# Substitutions in an antibody Fv against 5-carboxymethyl-2-hydroxymuconate isomerase

The site on this isomerase, from an Oceanospirillaceae bacterium, mixed acidic side chains with nonpolar helical surface and exposed loop backbone. A binder had to cover the nonpolar parts without stranding polar groups away from water. All structures and effects here were computed, and none was confirmed by experiment.

Target sequence: MPHCVIEISNQLSNSVTPEKLLRSVFEVHVKSGLFEPDHIKVRCTGYDHQVCGTGSDRFIHATSHIMAGRTPEQKKGLSNMIVQCLIDLGITSAAMSAQVVDLDPSYVTFSD

Starting Fv: VH: EVQLVESGGGLIQPGGSLRLSCAASGLTVSKYYMHWVRQAPGKGLEWVSVLGLSGDADYADSVKGRFTISRNNSKNTLYLQMNSLRAEDTAIYYCARVWNMQLSSWGQGTLVTVSS VL: DIQMTQSPSSVSASVGDRVTITCRASQGIDWGLAWYQQKPGKAPQLLIYAISSLQSGVPPRFSGSGSGTDFTLTITSLQPEDFASYYCQQIDYNMIITFGGGTKVEIK

Predicted structure:
């Protein structure tokens, strides 16, 4: 933890490389100061087909799954930082959103 | 536990140069956003500089062009190179790291006095 | 850069008094607002982070509040050990930090 999953319209991959996107979102999680850097995992998956109410039919949505215990303000702040990161990458003509979700208590990890 | 120890302060004449060091333990300097903050005698806190993960830096307008923040990863040490020093640079200099979007780990500071 | 205007610059108060310190930001900030206590000859110590969250070990007589551009630190029953200077601090998404000018709290 955290695990950040980015869902992105494949049409946007010509606007930003996956490497730059993932590195930038990773750095946002570090900037937040909420996590040990070695625990941060960021990944993305693309969609070929989507419909968006804006009419552009392009989106990028990031969900960070984190351990419980952060305040609503901290979680909202991280979401805002992620969206600002996407804006700074130059992503336009797309619905952009982020959210932060507490991991269920069943979450287990191996550390070695 | 995180410990940050500043050193390299001293008395210097205007126009001189000085390099401050911040030796870190309990954290790896290259994995965190690291800051310098200063406090002139009897005055408030003033942010000086930040060093990012890729080595990019930002500076307060009052020091831009004269100060350079850097790090040495093998020594786990942050630096502040201060050139063209002025009397108004006289201050205690602190290094700090961000935790919970706040400066939560501070060193004890090192005094820089710029005086003829 | 976001400017932080802190007031008052000093306050003289008695033990048991309620003390309120304010910071106004030049533009809206979300959660990157903190309050620090600094005793003479010491490094600053974090009191409040994320506007209203109490740092571990900080007595409950300290509280933070506010939103947008207006933020407050409140001490509900001033104690002798609360004699110190207090600073608000914001950090923006580009990691630029701005402090308020500080408030010196003196026990009457």

H: and L: mark heavy- and light-chain residues, numbered sequentially along each chain; unprefixed residues are the target's. Each round was compared with the parent sequence, the best design up to that point.

## Round 1: H:Asn100 to Leu, L:Ala50 to Lys

H:Asn100 in CDR-H3 made a backbone-to-backbone hydrogen bond with Gly33, while L:Ala50 in CDR-L2 grazed Glu73 and Gln74. Predicted affinity fell sharply with Leu and Lys in their places. No reliable pose emerged, leaving the cause open.

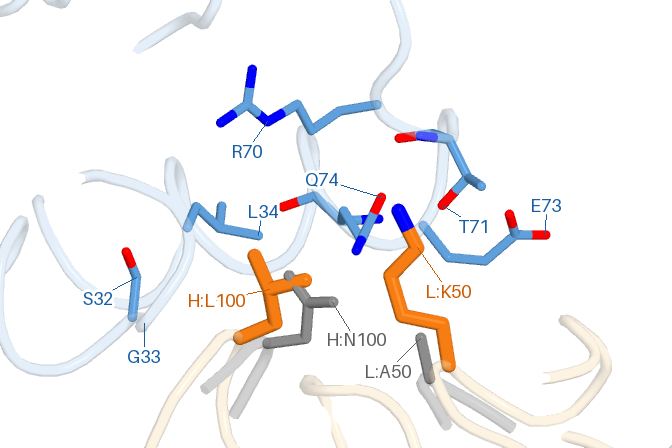
H:Asn100 to Leu and L:Ala50 to Lys overlaid on the parent pose near Gly33 and Glu73, with old side chains gray, new ones orange and target residues blue. Each close-up shows one of several predicted models, with close polar atoms joined by dashes; the text follows the consensus of the predictions, so the two can differ.

## Round 2: H:Tyr32 to Ser, H:Asn100 to Thr

H:Tyr32 in CDR-H1 hydrogen-bonded to Glu36 and lay against Pro37; H:Asn100 held Gly33. The pair of substitutions was computed to be highly unfavorable. The binder's placement became uncertain, though Ser was probably too short to replace the ring's contacts.

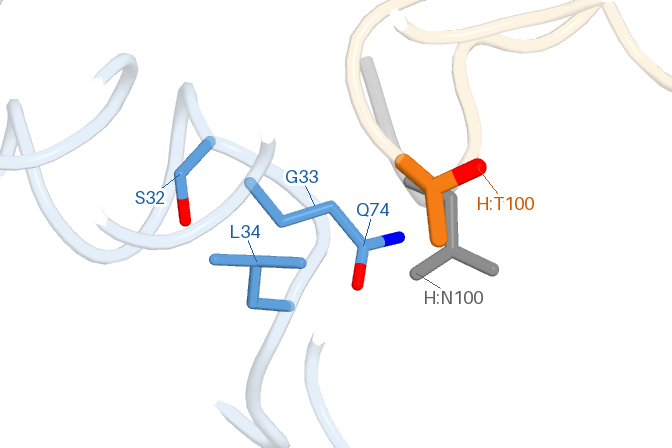
H:Asn100 to Thr beside Ser32, Gly33 and Leu34.

## Round 3: H:Trp99 to Thr, H:Met101 to Leu, L:Trp31 to Asn

H:Trp99 covered Gly33, Phe35 and Glu36. H:Met101 touched Ser32 and Met81, and L:Trp31 spanned Ser32, Glu73, Gly77 and Met81. Replacing all three was predicted to destabilize the complex severely. No dependable pose remained, plausibly because two broad indole surfaces were removed together.

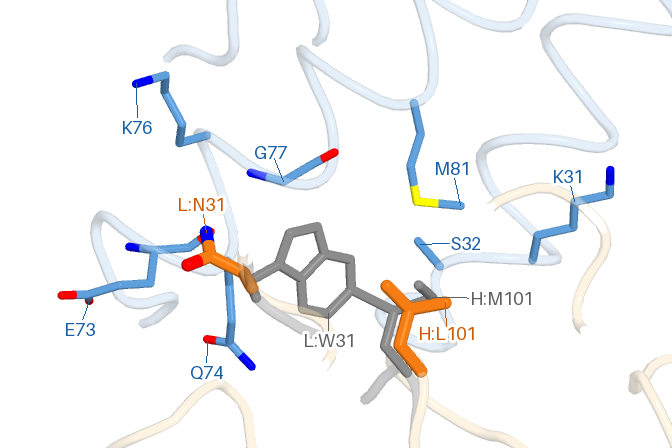
H:Met101 to Leu and L:Trp31 to Asn overlaid on the parent pose near Ser32, Gly77 and Met81.

## Round 4: H:Lys31 to Arg, H:Tyr32 to His, L:Asn94 to Leu

H:Lys31 formed a salt bridge with Asp38, H:Tyr32 bonded to Glu36, and both touched Pro37. L:Asn94 only brushed Asp88. The predicted effect was strongly negative. Although the heavy-chain substitutions were fairly conservative, the variant could not be placed with confidence, and no contacts explained the loss.

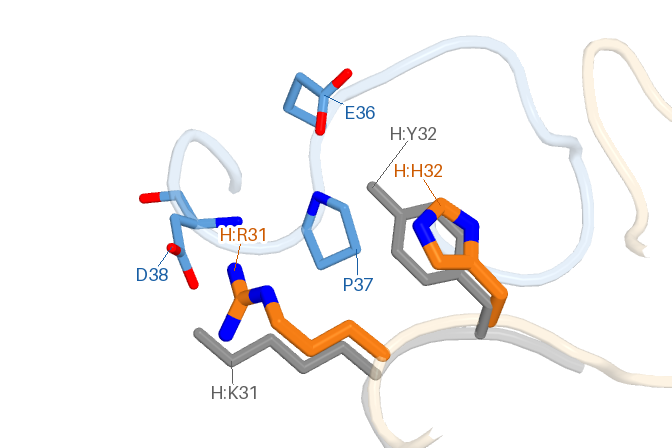
H:Lys31 to Arg and H:Tyr32 to His overlaid on the parent pose beside Glu36, Pro37 and Asp38.

## Round 5: H:Leu53 to Arg, L:Asp30 to Tyr, L:Tyr93 to Ser

H:Leu53 in CDR-H2 rested on Val30, L:Asp30 in CDR-L1 hydrogen-bonded to Asn80, and L:Tyr93 in CDR-L3 leaned on Met81 and Gln84. Predicted affinity rose, and this variant became the parent sequence.

H:Arg53 kept the Val30 contact and added a salt bridge with Glu27. L:Tyr30 made a backbone hydrogen bond to Asn80 and covered Asn80, Met81 and Gln84, while L:Ser93 made a backbone hydrogen bond to Lys31. Elsewhere, H:Tyr33 bonded to Glu27, L:Ser52 bonded to Glu73 and L:Tyr49 met Gln74, though H:Lys31 left Pro37. Charge pairing and broader coverage may both have helped.

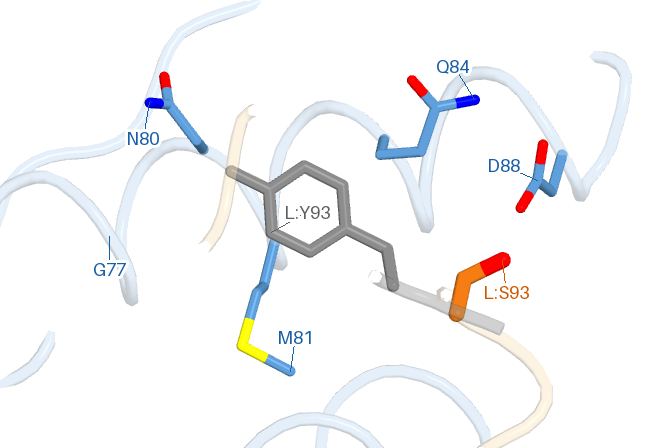
L:Tyr93 to Ser near Asn80, Met81 and Gln84.

## Round 6: H:Arg53 to Leu, L:Tyr30 to Asp

These reversions removed the side chains engaging Glu27 and Asn80 while retaining L:Ser93. The variant was expected to be a much weaker binder. H:Leu53 kept only Val30, L:Asp30 found no lasting contact, and L:Ser52 lost Glu73. A regained H:Lys31 contact with Pro37 and a bond from H:Asn100 to Gln74 did not compensate. At least one of H:Arg53 and L:Tyr30 therefore seemed important.

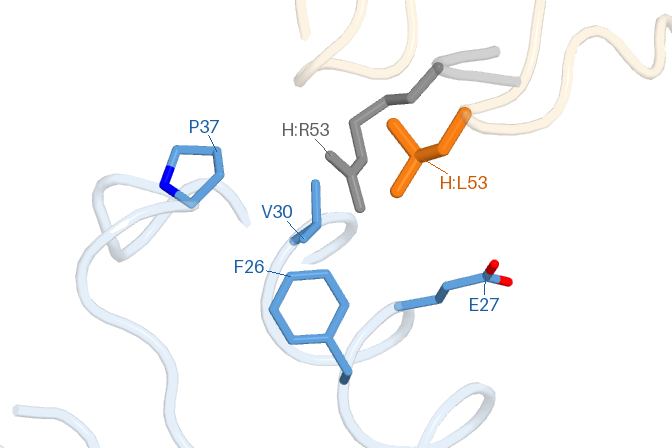
H:Arg53 to Leu beside Glu27 and Val30.

## Round 7: H:Val98 to Ile, L:Ser93 to Leu

H:Val98 skimmed Lys31, Ser32 and Gly33, and L:Ser93 offered only its backbone bond to Lys31. The substitutions were predicted to stabilize the complex, and both were carried forward. H:Ile98 remained peripheral, whereas L:Leu93 kept the bond and nestled against Met81, Gln84 and Cys85. Covering this largely nonpolar helical patch was the likelier benefit, although neither substitution was tested alone.

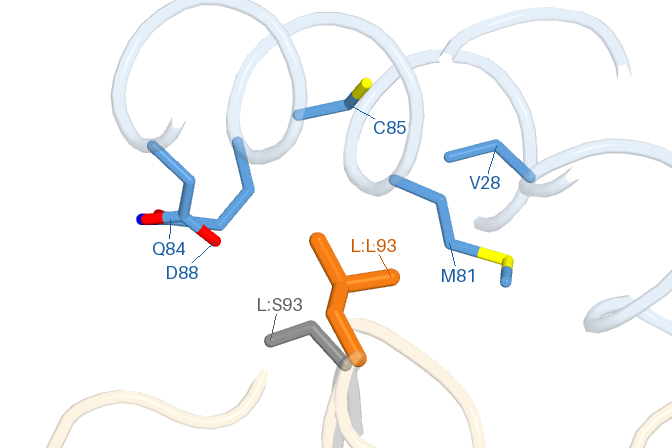
L:Ser93 to Leu among Met81, Gln84 and Cys85.

## Round 8: H:Trp99 to Tyr, L:Leu93 to Arg

H:Trp99 lay across the loop from Gly33 to Glu36, and L:Leu93 covered the Met81 patch. With Tyr and Arg there, predicted affinity dropped steeply. H:Tyr99 hardly reached Gly33. L:Arg93 kept Lys31 and Met81 and gained a salt bridge with Asp88, but lost Gln84 and Cys85, while L:Tyr30 let go of Asn80. The new ion pair apparently could not repay the lost packing.

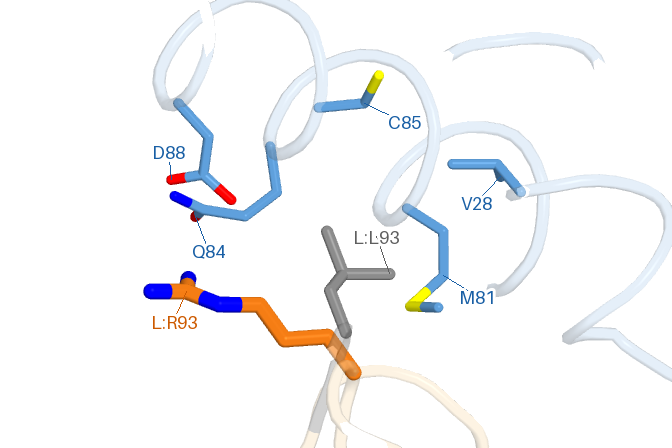
L:Leu93 to Arg near Met81, Cys85 and Asp88.

## Round 9: H:Arg53 to Glu, L:Leu93 to Ile

H:Arg53 paired with Glu27, and L:Leu93 touched Met81, Gln84 and Cys85. The outcome was computed to be very unfavorable. L:Ile93 preserved leucine's contacts, but H:Glu53 set a negative charge beside Glu27 and lost Val30. Repulsion in place of a salt bridge was the probable cause.

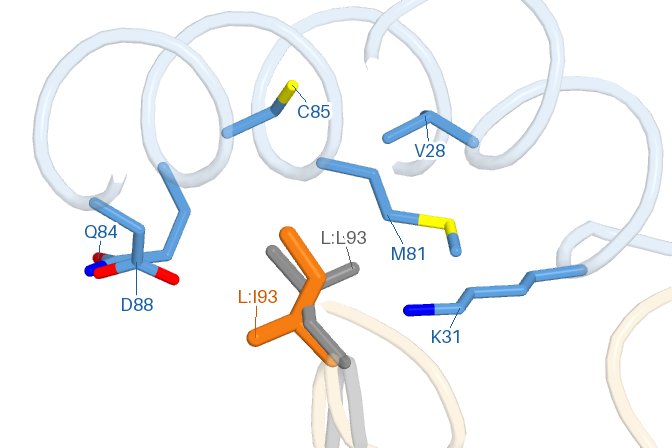
L:Leu93 to Ile beside Met81, Gln84 and Cys85.

## Round 10: H:Tyr32 to Arg, H:Tyr33 to Leu, H:Arg53 to Ser

H:Tyr32 held Glu36 and Pro37. H:Tyr33 and H:Arg53 both engaged Glu27 and Val30, with the tyrosine also touching Lys31. A far weaker binder was expected from these substitutions. No trustworthy pose was found, perhaps partly because both polar partners of Glu27 were gone.

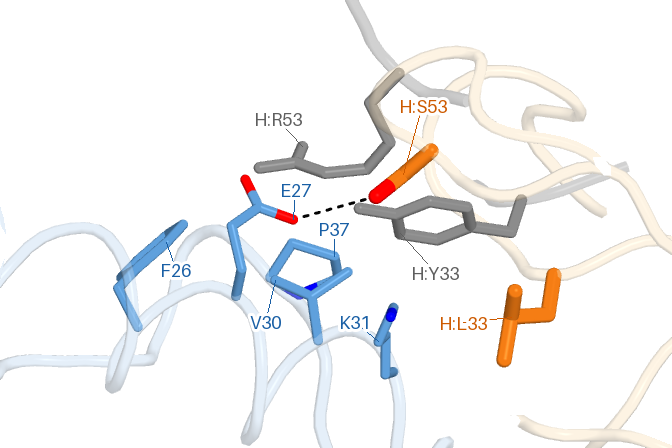
H:Arg53 to Ser and H:Tyr33 to Leu near Glu27, Val30 and Lys31.

## Round 11: H:Asn100 to Gly, H:Met101 to Ala

These residues paired their backbones with Gly33 and Ser32, and the methionine now lay among Ser32, Leu34, Gln74, Gly77 and Leu78. Trimming them was predicted to destabilize the complex greatly. Both replacements merely grazed the loop, and both backbone bonds vanished, as did the H:Trp99 contact with Glu36 and the L:Ser52 bond to Glu73. The side chains may have been holding the CDR-H3 backbone in position.

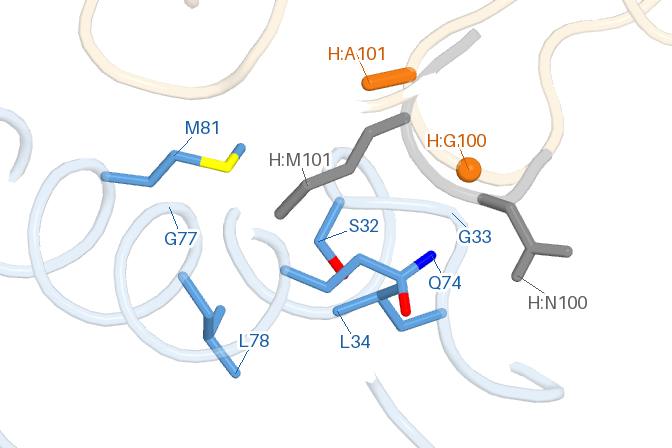
H:Met101 to Ala and H:Asn100 to Gly near Ser32, Gly33, Leu34 and Leu78.

## Round 12: H:Ile98 to Leu, L:Ala50 to Gly, L:Ser53 to Leu

H:Ile98 lightly touched Lys31 through Gly33, L:Ala50 sat against Glu73, and L:Ser53 hydrogen-bonded to Thr71 and Glu73. The predicted effect was large and negative. The pose was too uncertain to interpret, although Leu could not have supplied the serine's hydroxyl bonds.

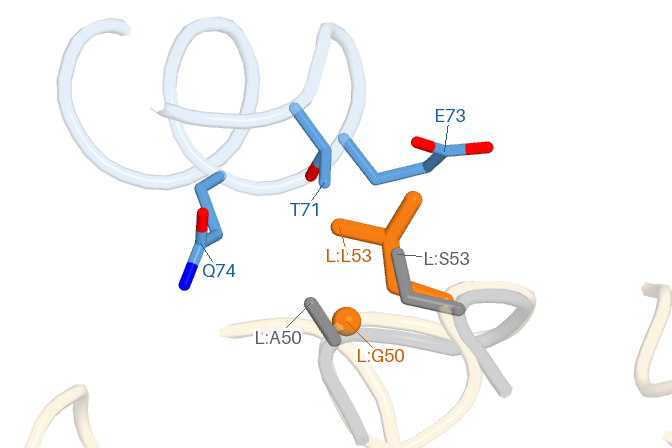
L:Ser53 to Leu and L:Ala50 to Gly overlaid on the parent pose near Thr71 and Glu73.

## Round 13: H:Arg53 to His, H:Asn100 to Asp, L:Ser53 to Tyr

The old residues bonded to Glu27, to Gly33, and to Thr71 and Glu73, respectively. Predicted affinity fell a long way. H:Asp100 kept the backbone bond, but the largely neutral H:His53 offered Glu27 a hydrogen bond in place of a salt bridge. L:Tyr53 only rested against Glu73, which also lost its bond to L:Ser52. Poorer pairing with both glutamates probably contributed.

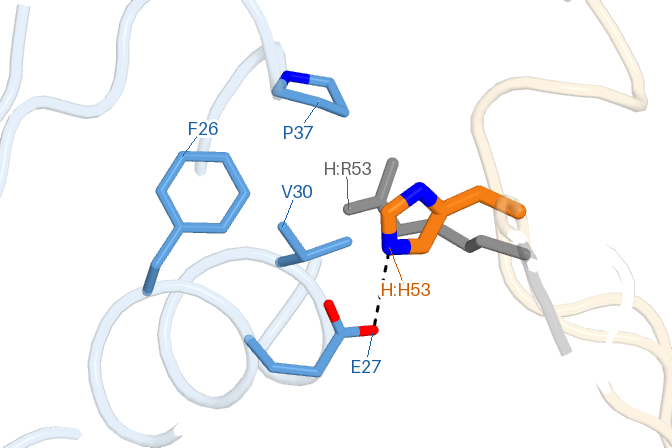
H:Arg53 to His beside Glu27 and Val30.

## Round 14: H:Tyr32 to Val, L:Ser52 to Asn

H:Tyr32 engaged Glu36 and Pro37, and L:Ser52 hydrogen-bonded to Glu73. The substitutions were computed to be unfavorable. H:Val32 made no persistent contact, L:Asn52 touched Glu73 without bonding, and H:Trp99 slipped off Glu36. Each glutamate had lost a hydroxyl partner, a plausible reason for the decline.

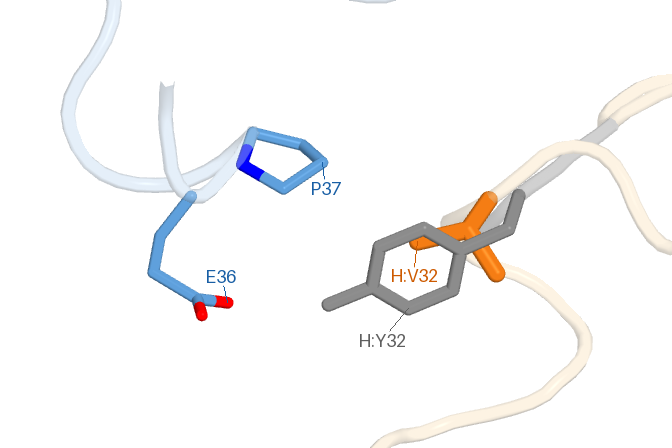
H:Tyr32 to Val near Glu36 and Pro37.

## Round 15: H:Asn100 to Glu, L:Tyr30 to Phe, L:Ser53 to Glu

H:Asn100 bonded to Gly33, L:Tyr30 to Asn80, and L:Ser53 to Thr71 and Glu73. This variant was expected to bind more weakly. H:Glu100 retained the backbone bond, L:Phe30 traded Asn80 for Gln84, and L:Glu53 merely touched Thr71. L:Ala50 and L:Ser52 also lost Glu73, suggesting that the added negative charge pushed it away.

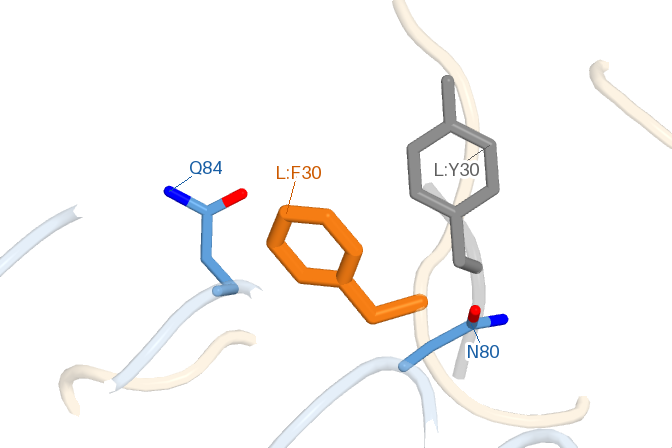
L:Tyr30 to Phe beside Asn80 and Gln84.

## Round 16: L:Ser53 to Thr, L:Met95 to Leu

L:Ser53 bridged Thr71 and Glu73, while L:Met95 in CDR-L3 lay against Lys31. The predicted effect was negative. L:Leu95 kept its contact, but L:Thr53 only brushed Thr71, and L:Trp31 lost Gly77. Threonine's extra methyl may have spoiled the hydroxyl's geometry.

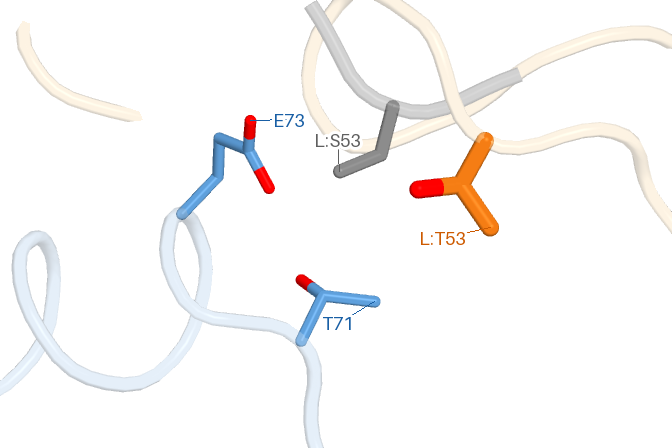
L:Ser53 to Thr near Thr71 and Glu73.

## Final design and site preferences

The best design came from round 7 and carried H:Leu53 to Arg, H:Val98 to Ile, L:Asp30 to Tyr and L:Tyr93 to Leu. It was predicted to bind far more strongly than the starting Fv, with moderate confidence in the modelled interface.

Final Fv: VH: EVQLVESGGGLIQPGGSLRLSCAASGLTVSKYYMHWVRQAPGKGLEWVSVLGRSGDADYADSVKGRFTISRNNSKNTLYLQMNSLRAEDTAIYYCARIWNMQLSSWGQGTLVTVSS VL: DIQMTQSPSSVSASVGDRVTITCRASQGIYWGLAWYQQKPGKAPQLLIYAISSLQSGVPPRFSGSGSGTDFTLTITSLQPEDFASYYCQQIDLNMIITFGGGTKVEIK

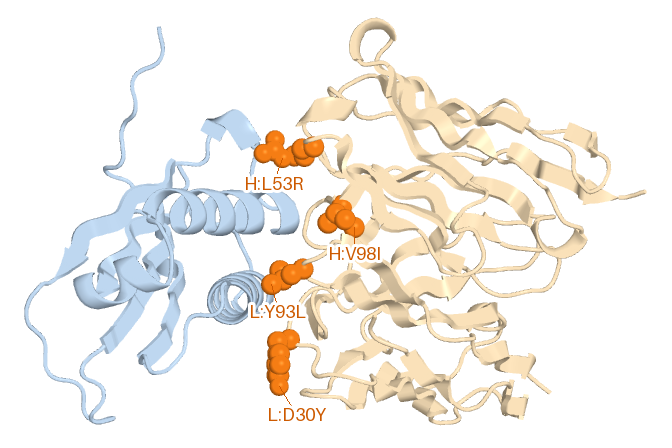
The final complex, with the target pale blue, the binder pale orange and substituted side chains as orange spheres.

Because substitutions always came in groups, individual preferences remained inferences. The predictions favored a cation or hydrogen-bond donor for the acidic residues: H:Arg53 and H:Tyr33 at Glu27, H:Tyr32 at Glu36, H:Lys31 at Asp38, and the small L:Ser52 and L:Ser53 at Glu73. They also favored large side chains at H:Trp99 and H:Met101, flanking the H:Asn100 backbone bond to Gly33. Along the Met81 helix, they favored aromatic L:Tyr30 and L:Trp31 and aliphatic L:Leu93.

The changes to avoid, on these predictions, were placing acids near Glu27 or Glu73, enlarging the CDR-L2 serines, shrinking the CDR-H3 side chains, and trading nonpolar packing for a salt bridge with Asp88.